User: The target is Mycobacterium bovis protein Mb1300c: ADVYGAIAYSGNGSWGRSWDYPTRAAAEATAVKSCGYSDCKVLTSFTACGAVAANDRAYQGGVGPTLAAAMKDALTKLGGGYIDTWACN

The starting minibinder: MHTNDPNASMSVDKNDIGKIVITRDGKRSVQRGTKEEAREFVDRVLADVKDEKLRAQFYAAIDFLFQ

Structure prediction before any mutation:
Amino acid sequence: ADVYGAIAYSGNGSWGRSWDYPTRAAAEATAVKSCGYSDCKVLTSFTACGAVAANDRAYQGGVGPTLAAAMKDALTKLGGGYIDTWACN
Amino acid sequence: MHTNDPNASMSVDKNDIGKIVITRDGKRSVQRGTKEEAREFVDRVLADVKDEKLRAQFYAAIDFLFQ
């Protein structure tokens, strides 16, 4: 059976994470709820690993079959920066 | 099912090689050094964390960032 995770972020930099959920919807809802602000939105949802890259202007989610792949995906999409958080199933 | 485990933020700047920041429960810890020193840093910051999968993920992040 598939398992899902997600990472959600607020514009203020707060975040929530979820992993090992039975549906994508449950994973995403849990990550948003855990993030805790009305502007929280899912930046990535994943079946293996997800990561969020950041700089002083923006956040960007990524996914991959390994943590390294997810981090590379997020950094590539952002165009640099640093990894702020991550999770894997 | 899990949510909101200890987080990490890790930064690599081409002009600040070796800098690792771990944020845990809102507290920011900073380390500079070699890959080996970064792994030792993870061991210290997460000493009370028994989750071997999470610890392995921190090590994998270090390996990626120090490529």

All structures and binding outcomes here are computed predictions, not assay results.

The start has no reliable pose to read contacts from. M1G, I17H and E40A: good idea or bad idea for binding?

Advisor: Good idea; predicted affinity rises sharply, and all three carry forward. G1 grazes target W19, D20 and Y21, while H17 and A40 make no lasting contact. Glycine may relieve crowding, but this variant cannot separate the replacements.

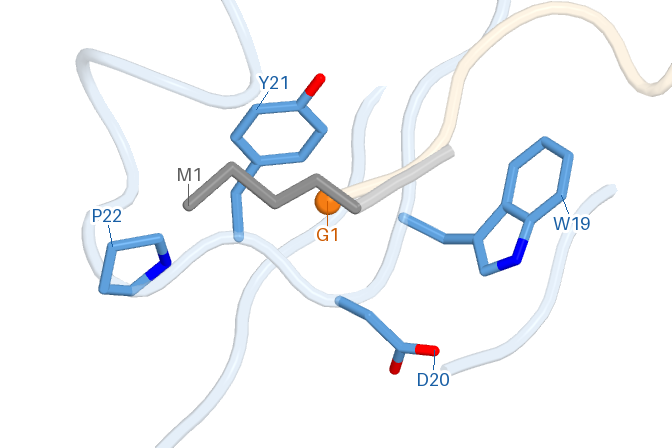
M1G, with the old side chain gray, the new residue orange, and target W19, D20, Y21 and P22 blue. These views use one predicted model apiece and draw its polar contacts as dashes; the text goes by what most predictions agree on, which may be fewer bonds.

User: Besides G1's light touch, loop residue N4 hydrogen-bonds to target R17 and S34. Would G1M with N4F make a stronger or weaker binder?

Advisor: Much weaker, by prediction, with no dependable pose. Phenylalanine cannot make asparagine's side-chain hydrogen bonds, and either larger residue might crowd the loop.

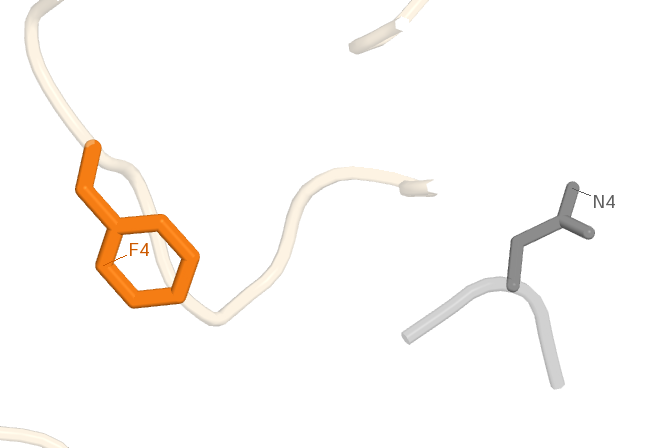
N4F, with the old binder overlaid on the new pose.

User: T3 hydrogen-bonds to target R17 and S34. On the binder's second helix, Q57 touches target L67 and C88, and F64 touches target A68, M71 and K72. Your call on T3K, Q57F and F64L: keep, cut or indifferent?

Advisor: Cut; modelled binding worsens greatly. No convincing pose remains, so contacts cannot identify the cause.

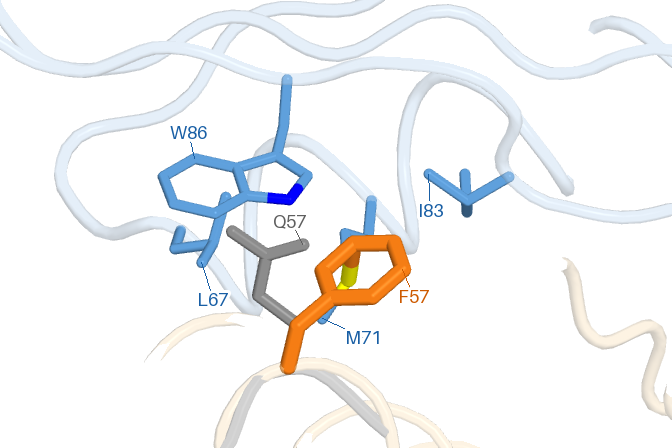
Q57F in overlay, with target L67, M71, I83 and W86.

User: G1 skims target W19, and loop residue D5 rests against it. Is G1M with D5W expected to enhance or reduce affinity?

Advisor: Expected to reduce it greatly, leaving the pose unresolved. Methionine at position 1 is a recurring suspect, though bulky W5 may contribute.

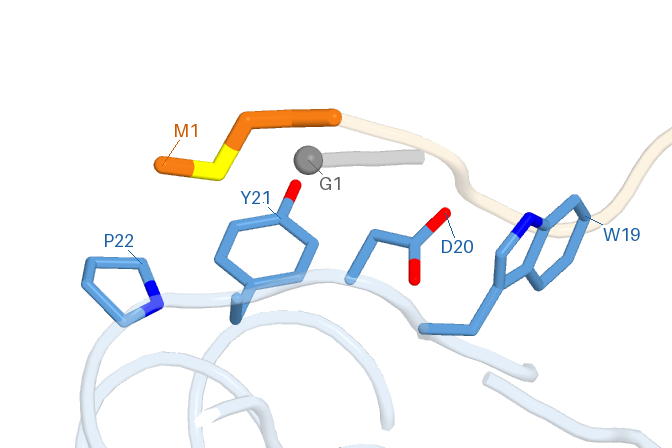
G1M beside target W19, D20, Y21 and P22.

User: Loop residue H2 pairs backbones with target W19 and lies against it and D20. Is H2N a good or bad idea?

Advisor: Bad idea; predicted binding drops. N2 pairs with target R17 instead, touching S18, W19 and Y21 and still bonding to W19's backbone. Binder Q57 loses its packing, so rearranging the loop may cost contact at the helix.

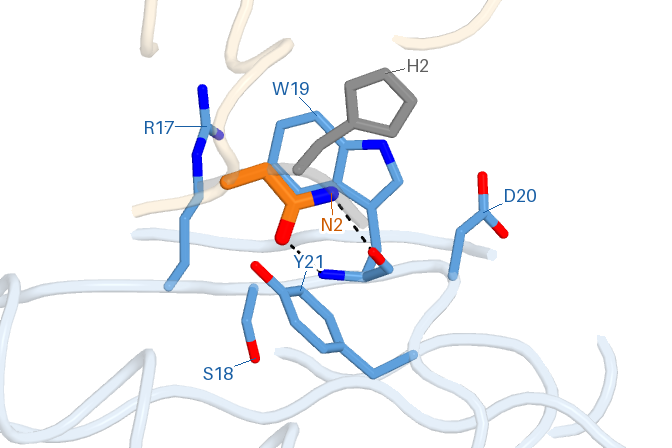
H2N along target R17 through Y21.

User: T3 bonds to target R17 and S34, and helix residue L65 meets target M71 and I83. Stronger or weaker with T3E and L65M?

Advisor: Neither; computed binding is comparable, so neither replacement is kept. E3 touches target T30, and M65 reaches target L75 and I83. Methionine plausibly preserves the hydrophobic fit, although opposing effects could cancel.

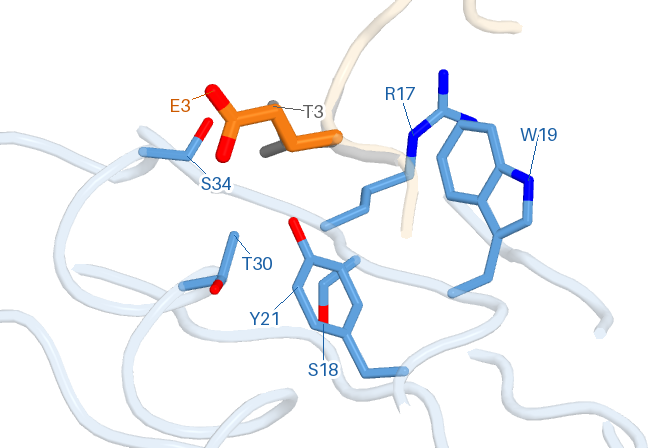
T3E near target R17, W19, T30 and S34.

User: In the binder's first strand, M10 leans on target W86 and S11 on target D84. Keep or cut M10V with S11H?

Advisor: Keep; predicted binding improves slightly, making this the best design so far. V10 takes over backbone pairing with target I83 from binder V12, and H11 meets target Y82. Binder N7 gains contacts with target W15 and D84. The strand seems to slide into a new register, perhaps helped by valine's preference for strands.

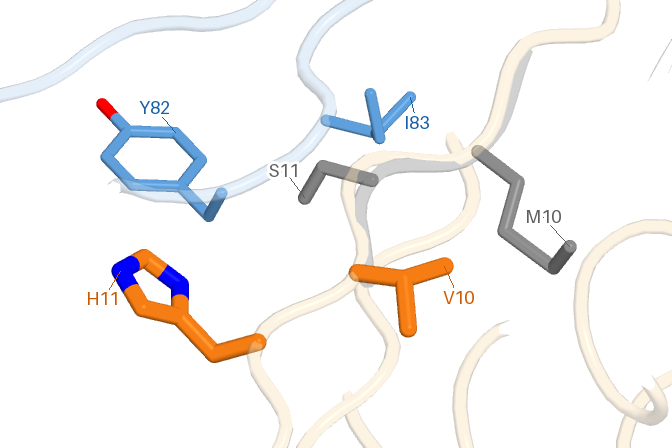
M10V and S11H in overlay, with target Y82 and I83.

User: Strand residue S9 bonds to target I83's backbone and touches D84; Q57 sits against target L67 and C88. Should S9H with Q57W enhance or reduce affinity?

Advisor: A large reduction is expected. W57 spreads across target R17, W19, W86, A87 and C88, while H9 takes H11's place at target Y82. Binder K53 loses its bond to target N89. The added bulk may disturb how strand and helix sit together.

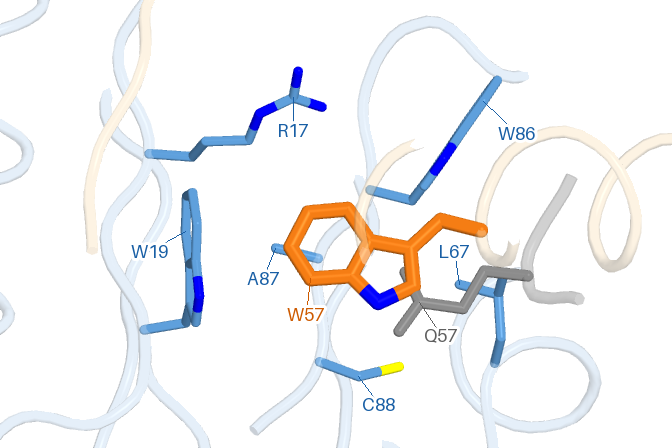
Q57W among target R17, W19, L67, W86 and C88.

User: N4 now bonds to target W15 and S34. Helix residue A61 touches target M71 and W86, and F64 covers target A68, M71 and K72. N4Q, A61V and F64V: good idea or bad?

Advisor: Bad; modelled binding falls steeply. Q4 moves to target W19, and binder P6 and N7 lose hydrogen bonds. Both valines retain the old partners, but may fit them less well, and valine is less suited to helices.

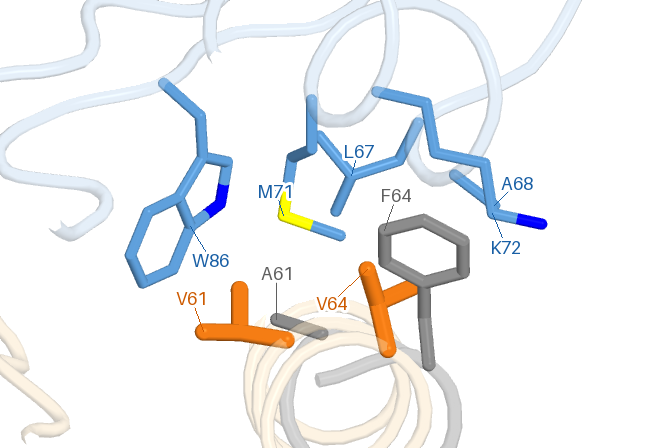
F64V and A61V against target L67, A68, M71, K72 and W86.

User: G1 now pairs backbones with target W19. Would G1M alone give a stronger or weaker binder?

Advisor: Far weaker in the prediction, with no trustworthy pose. This isolates position 1, where glycine's small size or flexibility probably lets the chain end settle.

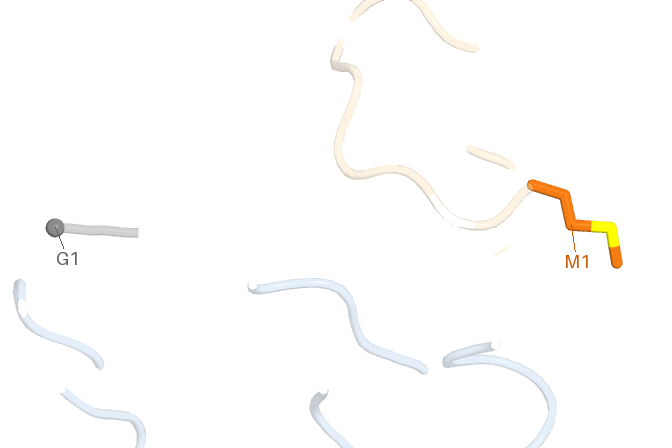
G1M, with the old binder superimposed on the new pose.

User: V10 pairs with target I83, H11 touches target Y82, and A61 meets target M71 and W86. Your call on V10F, H11V and A61V?

Advisor: Cut; predicted binding worsens. F10 contacts target W86, V11 meets target D84, and V61 adds target L67. The strand appears to lose its register, though no single replacement can be blamed.

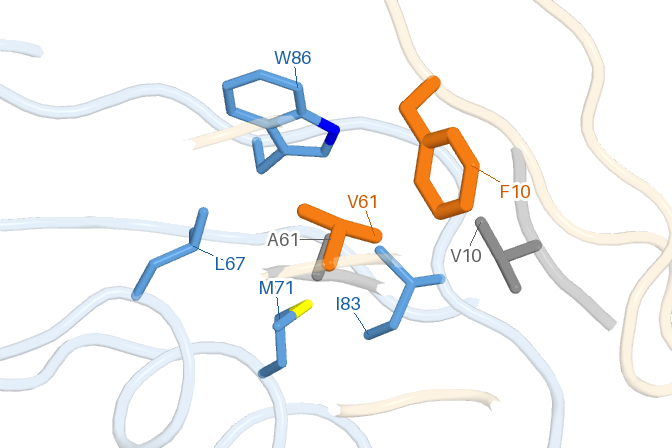
A61V and V10F with target L67, M71, I83 and W86.

User: N4 contacts target W15 and S34, S9 target I83 and D84, and H11 target Y82. Are N4D, S9T and H11S together affinity-enhancing or affinity-reducing?

Advisor: Expected to be strongly reducing. D4 retains only target S34, T9 shifts to target W15, T85 and W86, and S11 merely brushes target I83 and D84. Lost Y82 packing and altered strand bonding may both matter.

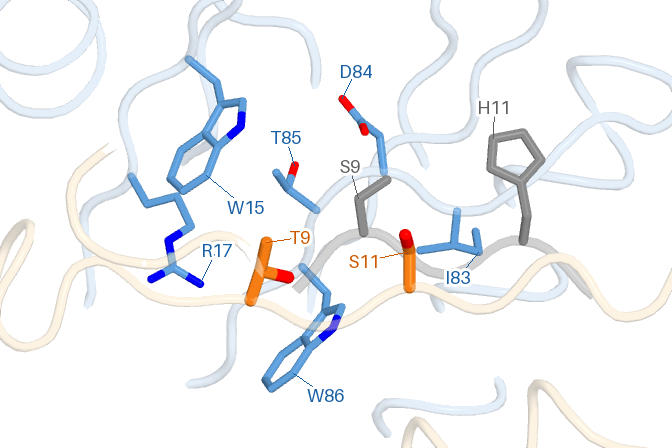
S9T and H11S in overlay, with target W15, R17 and I83 through W86.

User: V10 shares a backbone hydrogen bond with target I83. Is V10M alone a good or bad idea?

Advisor: Bad idea; computed affinity drops sharply. The pose shifts, and M10 only skims target D84 and W86. Methionine costs little in the earlier design with S11, so valine's advantage probably depends on its neighbour and the strand's register.

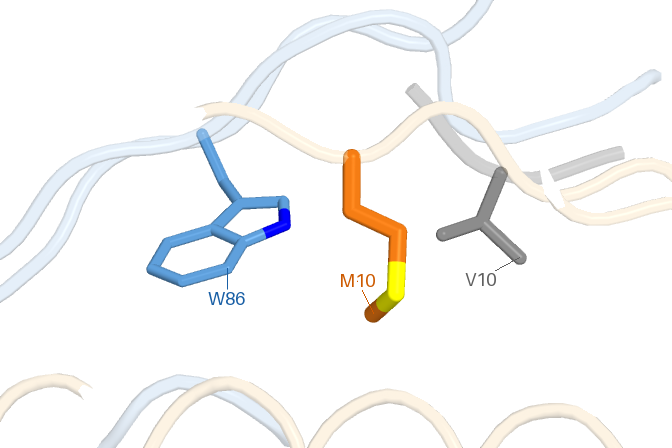
V10M in overlay, beside target W86.

User: Strand residue N7 touches target W15 and T85 and bonds to D84's backbone. Stronger or weaker with N7S?

Advisor: Stronger, as modelled, and it becomes the best design so far. S7 keeps only target W15, while binder Q57 gains a hydrogen bond to target W86. The smaller side chain may let the helix settle better.

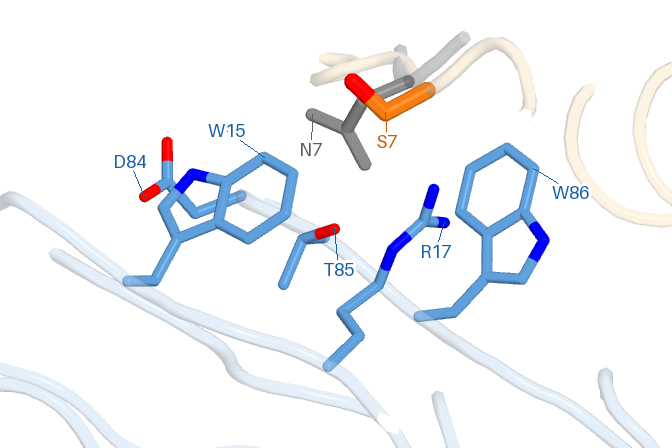
N7S near target W15, R17, D84, T85 and W86.

User: D5 contacts target R17 and W19, S9 touches target D84, and helix residue F58 rests on target W86. Keep or cut D5W, S9H and F58E?

Advisor: Cut; predicted binding is far worse, and no reliable pose emerges. Putting a charge in place of an aromatic ring against tryptophan is plausibly costly, but D5W and S9H also appear in other losing variants.

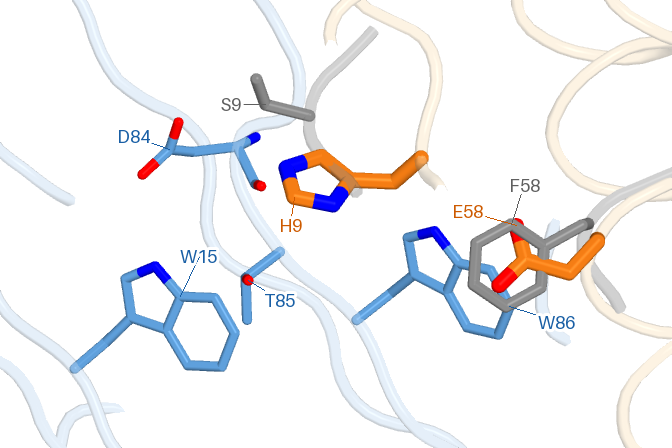
S9H and F58E in overlay, with target W15, D84, T85 and W86.

User: Which design is best overall, and what does this target want?

Advisor: The best carries M1G, N7S, M10V, S11H, I17H and E40A: GHTNDPSASVHVDKNDHGKIVITRDGKRSVQRGTKEEARAFVDRVLADVKDEKLRAQFYAAIDFLFQ

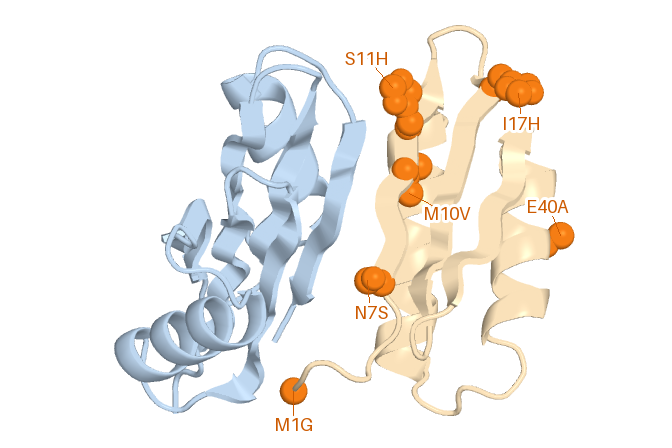
The final complex, with the target pale blue, the binder pale orange and side chains changed from the start as orange spheres.

It is predicted to bind far better than the start, with moderate confidence in the interface.

The predictions favor a binder strand running along target Y82 through W86. Small S7, A8 and S9 meet target W15, W86 and D84 respectively, V10 pairs backbones with target I83, and H11 lies against target Y82. Ahead of that strand, they favor glycine at position 1 and retain D5 against target R17 and W19.

The second helix supplies hydrophobic packing: aromatic F58 on target W86, small A61 against target M71 and W86, aromatic F64 over target A68, M71 and K72, and L65 on target M71 and I83. Polar K53 and Q57 add hydrogen bonds to target N89 and W86.

Individually, the predictions disfavor methionine at binder position 1, asparagine at 2, and methionine at 10 beside H11. Larger side chains at 4, 5, 9, 57 and 61, and losing the rings at 58 or 64, also look unfavorable, though that evidence comes only from combined replacements.